# Substitutions in a minibinder against a bacterial nucleotidyl transferase

Exposed aromatic rings surrounded by charged side chains pose a double problem: a binder must shield the rings from water while leaving nearby polar groups with partners or solvent. Here a 74-residue minibinder faces such a site on a bacterial polymerase nucleotidyl transferase domain-containing protein.

Target sequence: MSEQDRRILDQFTALVRERFQDARIWAFGSRARGNATWESDFDICIVLGQVDQETDRWIRDIAWEVGFENERVITTVVFDFDQFENGPMSESTLVANVLQEGVAS

Starting binder: RDILVIFVDFAMKRGVSEADAWRIGEKVYRPYERAIERAEREGDLEGWEKVIRKLIRDMHEAIKAALRELAANQ

All structures are predicted, and the binding outcomes are computed from their interfaces rather than measured.

Binder helices 1 and 3 initially meet a target helix bearing Trp64 and Phe68, along with neighboring strand and loop residues. Below, target residues are labelled as such, and all others belong to the binder. Each mutant is made from, and compared with, the working design, the best so far.

## Arginine 53 to methionine, lysine 64 to isoleucine

Together, these helix 3 substitutions are expected to reduce affinity and are dropped. Arg53 and Lys64 form salt bridges with target Asp41 and Glu71, respectively. Uncharged replacements cannot, which may explain the result, although the mutant cannot be placed reliably.

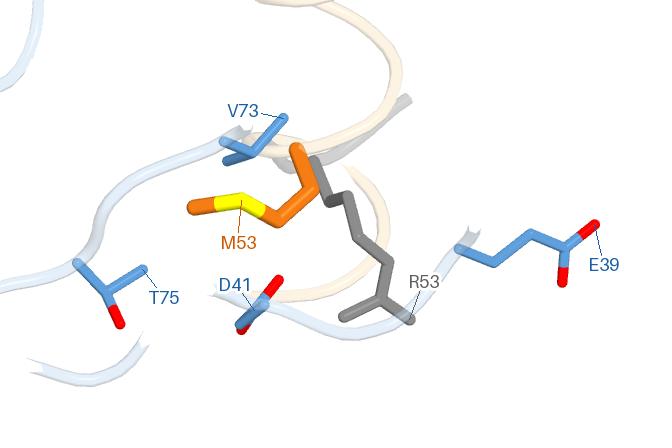
Arginine 53 (gray) to methionine (orange), overlaid on the earlier pose, with target Glu39, Asp41, Val73 and Thr75 (blue). Each close-up shows one of several predicted models, with close polar atoms joined by dashes; only those that persist from model to model count as bonds in the text.

## Isoleucine 6 to leucine, isoleucine 56 to methionine

Reduced affinity is expected from this pair, so the starting design stays. Both isoleucines, on helices 1 and 3, rest against target Trp64. Their replacements remain hydrophobic, suggesting a problem of shape, but the modelled arrangement is uncertain and neither can be blamed alone.

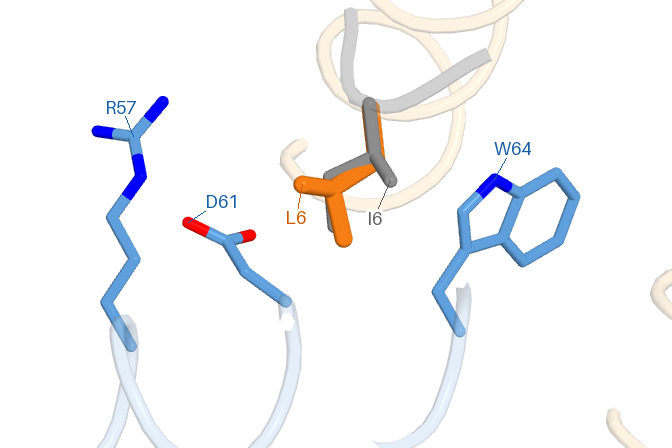
Isoleucine 6 to leucine, with target Arg57, Asp61 and Trp64.

## Methionine 59 to glutamine, isoleucine 63 to leucine

This combination is expected to enhance affinity and becomes the working design. On helix 3, Gln59 keeps methionine's packing against target Trp64 and adds a hydrogen bond to it. Leu63 reaches target Trp64 and Phe68, where isoleucine met only the latter. Better engagement of the rings plausibly outweighs the salt bridges lost by Lys13 and Arg14.

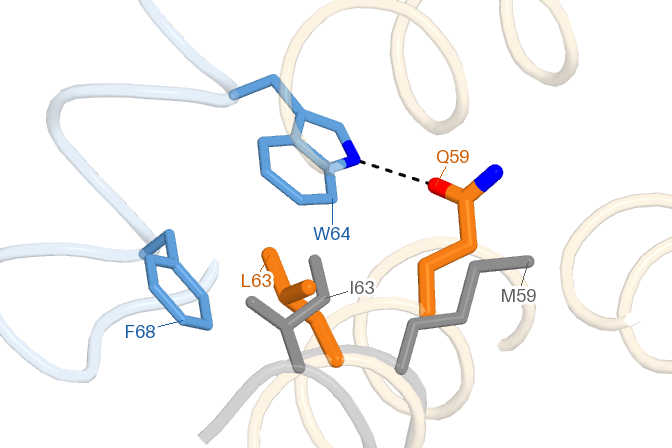
Methionine 59 to glutamine and isoleucine 63 to leucine, with target Trp64 and Phe68.

## Leucine 63 to tryptophan

Tryptophan here is expected to reduce affinity sharply. Leu63 fits against target Trp64 and Phe68, where a bulky indole may lack room, though no dependable pose is available to confirm this. Leucine stays.

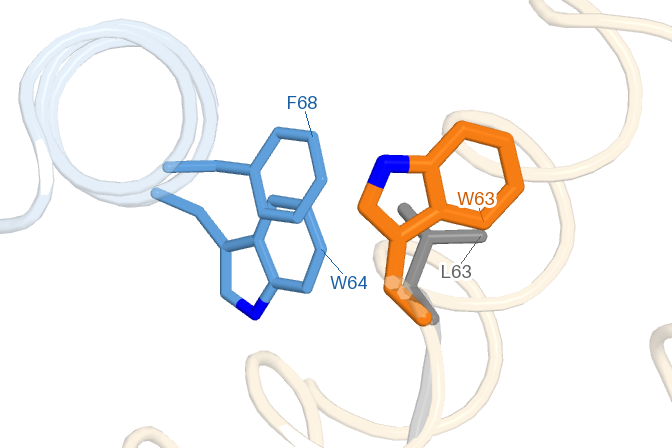
Leucine 63 to tryptophan, overlaid on the earlier pose, with target Trp64 and Phe68.

## Isoleucine 6 to valine

Predicted affinity is about the same with valine, and Ile6 is retained. The shorter side chain gives up target Arg57, Arg60 and Asp61 but still meets target Trp64. New polar contacts from Arg14 and His60 may compensate.

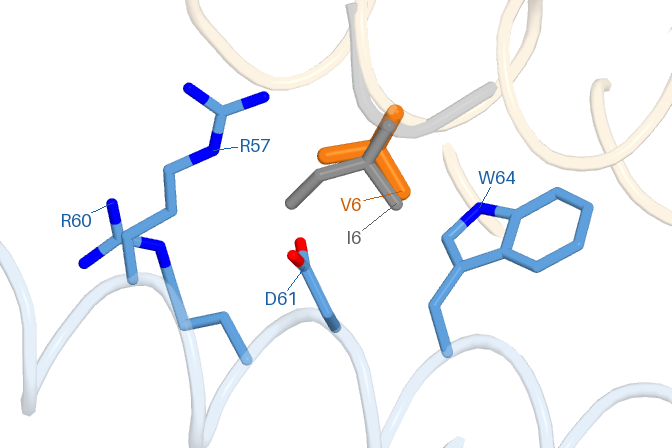
Isoleucine 6 to valine, with target Arg57, Arg60, Asp61 and Trp64.

## Isoleucine 56 to alanine

This truncation is expected to reduce affinity and is set aside. Ala56 touches target Val73 but no longer target Trp64. The Gln59 hydrogen bond and some packing by His60 and Leu63 also disappear, suggesting that a methyl group is too small to keep helix 3 seated.

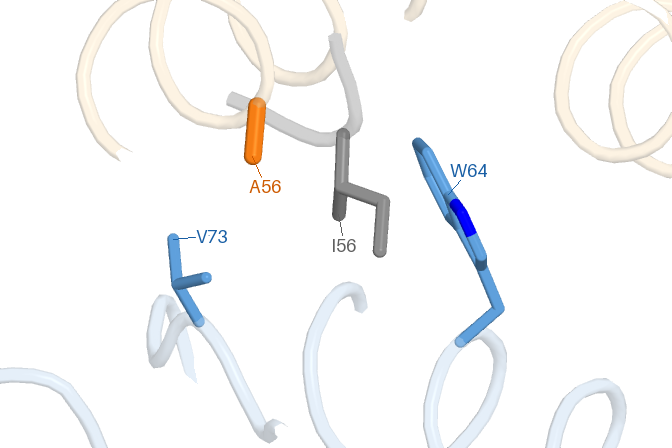
Isoleucine 56 to alanine, with target Trp64 and Val73.

## Glutamine 59 to phenylalanine

A large reduction in affinity is expected, so Gln59 remains. Phenylalanine adds bulk and cannot reproduce glutamine's hydrogen bond to target Trp64. Either could matter, but the mutant's placement is too uncertain to tell.

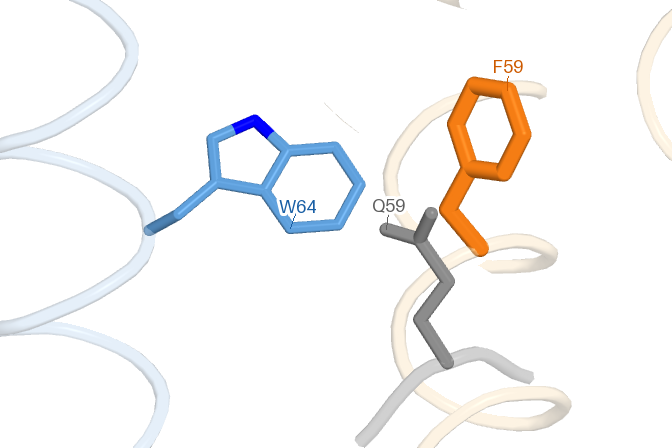
Glutamine 59 to phenylalanine, with target Trp64.

## Histidine 60 to leucine

Leucine at this helix 3 position is expected to reduce affinity greatly. His60, which is kept, lies against target Trp64, Gly67 and Phe68. Its flat, polar ring may suit that surface better than a branched hydrocarbon, although the mutant yields no trustworthy complex.

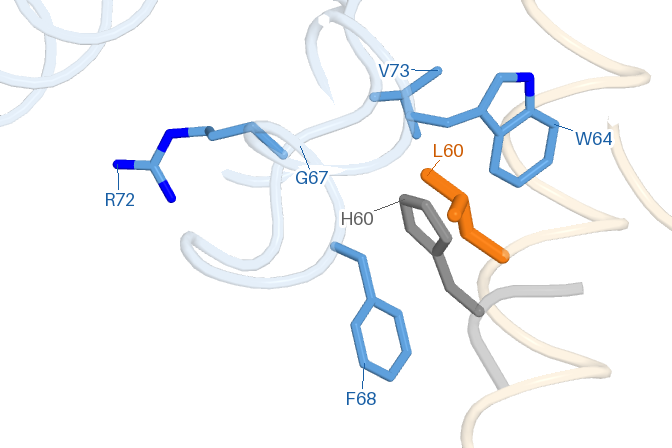
Histidine 60 to leucine, with target Trp64, Gly67 and Phe68.

## Aspartate 2 to lysine, leucine 63 to isoleucine

These substitutions are expected to reduce affinity, and neither is kept. On helix 1, Lys2 replaces a salt bridge to target Arg60 with a close approach of like charges. Ile63 holds target Phe68 but loses target Trp64, as does Phe7. Repulsion and poorer packing could both contribute.

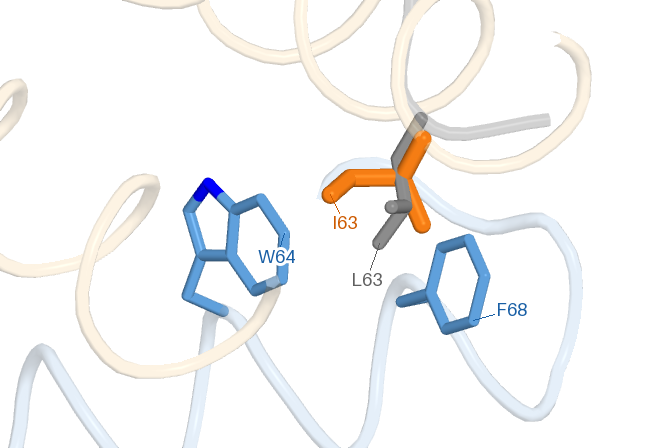
Leucine 63 to isoleucine, with target Trp64 and Phe68.

## Isoleucine 56 to valine

Little change in affinity is expected, and Ile56 stays. Like alanine, valine keeps target Val73 and loses target Trp64, but here the neighboring contacts survive. Alanine's penalty therefore probably reflects its wider disturbance.

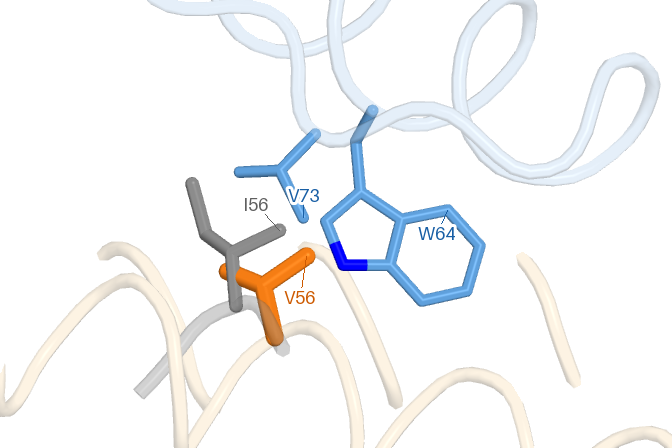
Isoleucine 56 to valine, with target Trp64 and Val73.

## Valine 5 to alanine, leucine 63 to valine

The pair leaves predicted affinity essentially unchanged and is not adopted. Position 5, on helix 1, only grazes target Arg57 in either form. Val63 still meets target Trp64 and Phe68, which may suffice even though Phe7 loses its contact with the former.

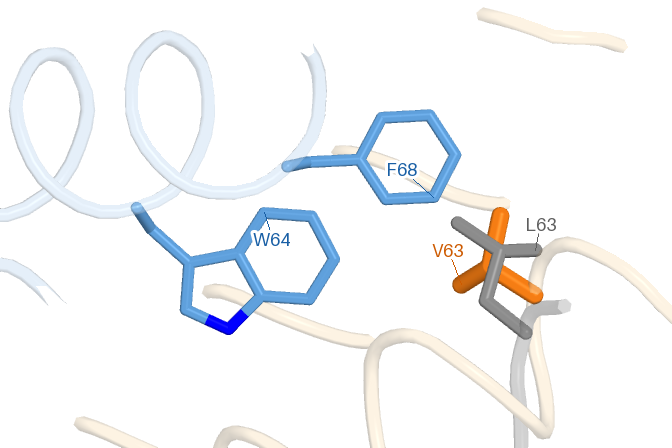
Leucine 63 to valine, with target Trp64 and Phe68.

## Lysine 64 to arginine

Arginine is expected to enhance affinity and joins the working design. It preserves lysine's charge and packing on target Phe68 while adding a hydrogen bond to that residue's backbone, a role suited to its guanidinium group. Other gains may help: Lys13 and Arg14 pair again with target Glu65 and Glu69, and His60 hydrogen-bonds to the backbone of target Trp64.

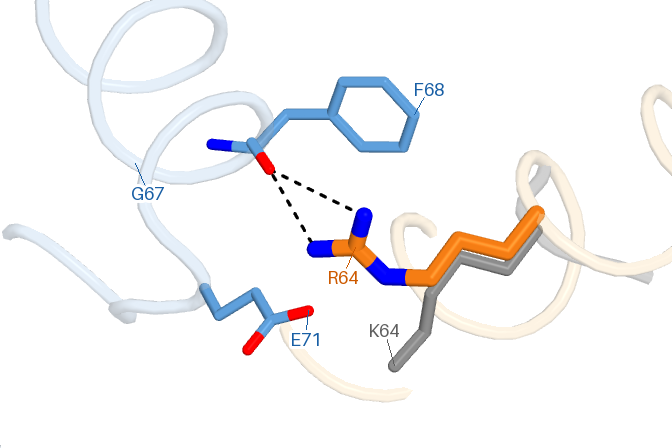
Lysine 64 to arginine, with target Gly67, Phe68 and Glu71.

## Glutamate 49 to leucine

Enhanced affinity is expected from this helix 3 substitution, which is carried forward. Glutamate scarcely reaches target Val77, a strand residue, whereas leucine settles against it. Leu45 also engages target Val77 and Leu94. This extended hydrophobic patch seems to outweigh the loss of Lys13's salt bridge.

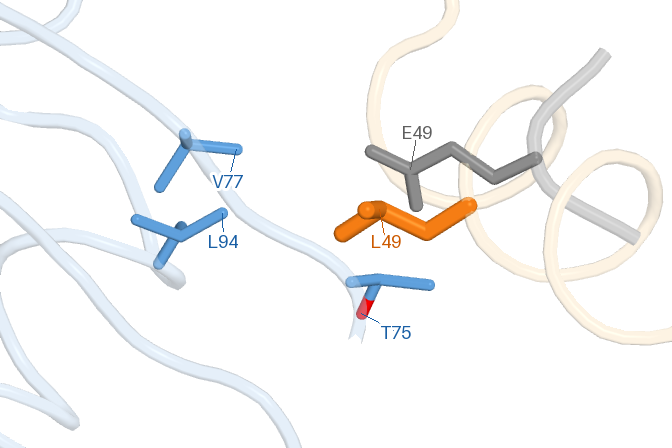
Glutamate 49 to leucine, with target Thr75, Val77 and Leu94.

## Aspartate 9 to asparagine

Expected affinity holds roughly level, so Asp9 remains on helix 1. The neutral amide loses the salt bridge to target Arg57 and finds no lasting partner. That bridge may contribute little, as is common for ion pairs competing with water.

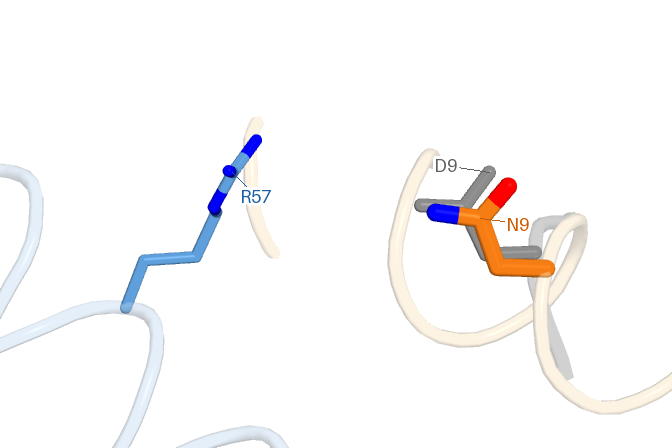
Aspartate 9 to asparagine, with target Arg57.

## Glutamine 59 to valine, histidine 60 to tyrosine

Jointly, these substitutions are expected to reduce affinity severely, and both are discarded. Val59 touches target Trp64 without glutamine's hydrogen bond. Tyr60 keeps histidine's contacts and adds target Val73 and the backbone of target Phe68, while Val5, Ile6 and binder Arg57 lose some packing. The contacts do not readily explain so large a penalty.

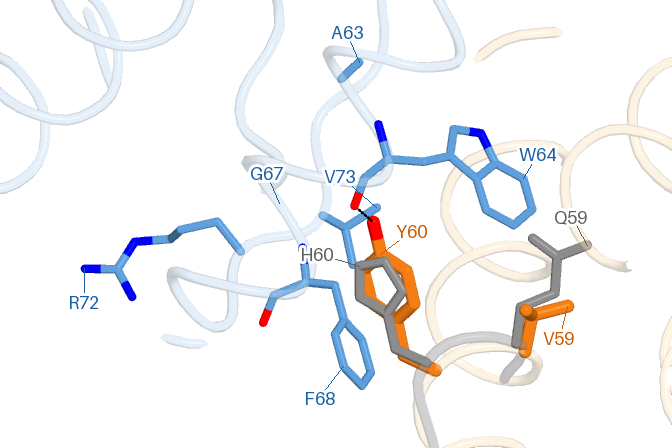
Glutamine 59 to valine and histidine 60 to tyrosine, with target Trp64, Gly67, Phe68 and Val73.

## Isoleucine 3 to serine, phenylalanine 10 to glycine

This helix 1 pair is expected to enhance affinity and enters the working design. Position 3 merely brushes target Arg60 before and after. Gly10 surrenders phenylalanine's packing on target Trp64, Glu65 and Phe68, yet Leu67 now reaches target Phe68 and Lys13 regains target Glu65. Removing the ring may relieve crowding, but neither substitution is tested alone.

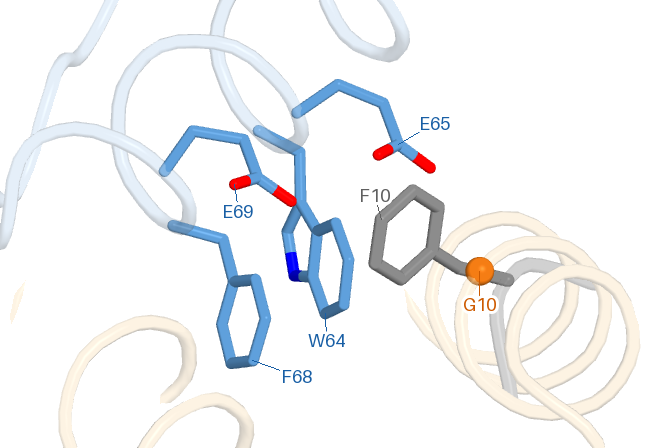
Phenylalanine 10 to glycine, with target Trp64, Glu65, Phe68 and Glu69.

## Isoleucine 56 to threonine, glutamine 59 to phenylalanine

The expected effect is reduced affinity, leaving the working design unchanged. Thr56 retains target Val73 but loses target Trp64, which Phe59 touches without hydrogen bonding. Asp9's salt bridge also goes. Misplaced polarity is a possible cause, since one position gains a hydroxyl while the other loses its amide.

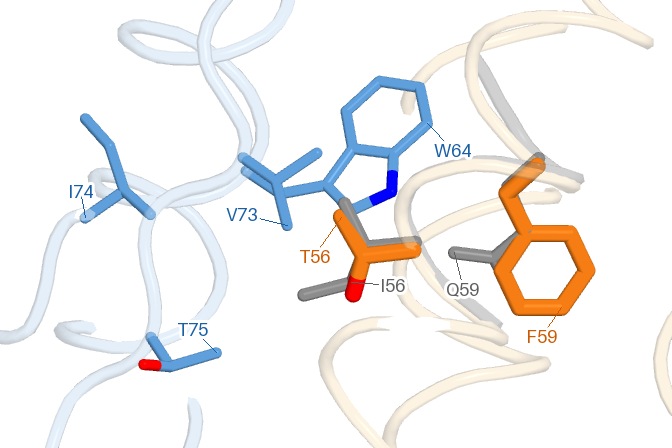
Isoleucine 56 to threonine and glutamine 59 to phenylalanine, with target Trp64 and Val73.

## Glutamine 59 to phenylalanine in the current background

Alone, this substitution is again expected to reduce affinity, though less drastically than in its earlier background. Phe59 packs against target Trp64, but the hydrogen bonds to that residue from positions 59 and 60 vanish, along with Asp9's salt bridge. Packing apparently cannot replace this polar network, and Gln59 stays.

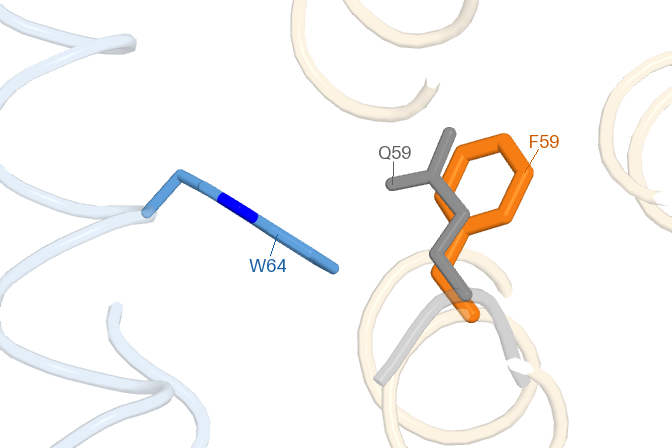
Glutamine 59 to phenylalanine, with target Trp64.

## Arginine 64 to phenylalanine

No appreciable shift in affinity is expected, and Arg64 is retained. Phe64 keeps contact with target Phe68, while the backbone hydrogen bond and Asp9's salt bridge are lost. Contact between the aromatic rings may make up the difference.

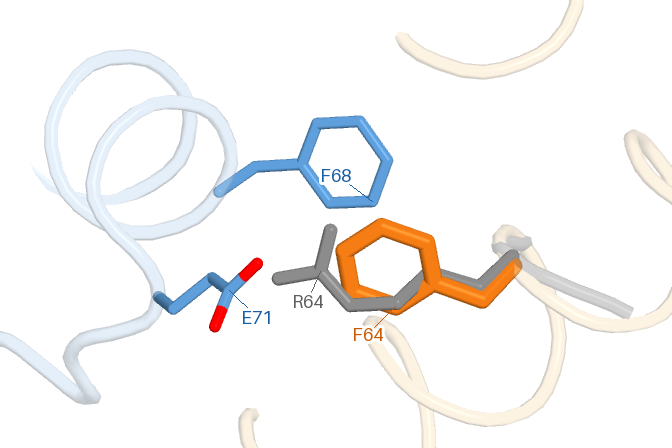
Arginine 64 to phenylalanine, with target Phe68 and Glu71.

## The final design and what the target wants

The best design carries Ser3, Gly10, Leu49, Gln59, Leu63 and Arg64. Its interface is modelled with confidence, and its predicted affinity is far above that of the start.

Final binder: RDSLVIFVDGAMKRGVSEADAWRIGEKVYRPYERAIERAEREGDLEGWLKVIRKLIRDQHEALRAALRELAANQ

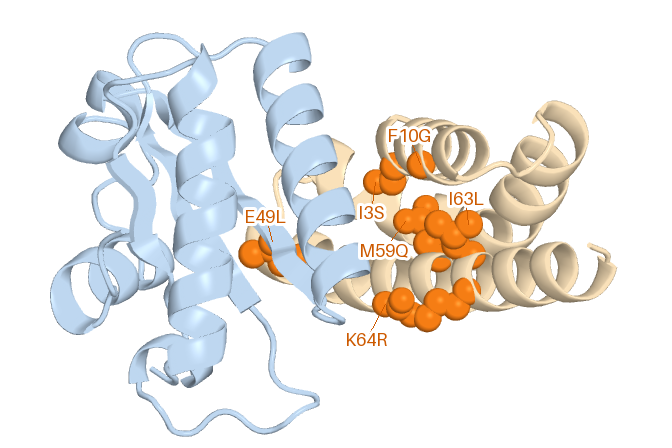
The final complex, with the target pale blue, the binder pale orange and side chains that differ from the start as orange spheres.

The predictions favor a binder whose helix 3 covers target Trp64 and Phe68 with both packing and hydrogen bonds. That means glutamine at 59, histidine at 60, a modest aliphatic side chain such as leucine at 63, and arginine or phenylalanine at 64. Isoleucine or valine serves at 6 and 56, while leucine at 49 extends the interface to target Val77. Ser3 and Gly10 are favored as a pair.

The predictions disfavor tryptophan at 63, phenylalanine at 59, leucine at 60 and alanine at 56. Paired substitutions also suggest caution about placing positive charge near target Arg60, or removing the charges at 53 and 64 together. Added hydrophobic bulk appears useful only where the target's shape accommodates it.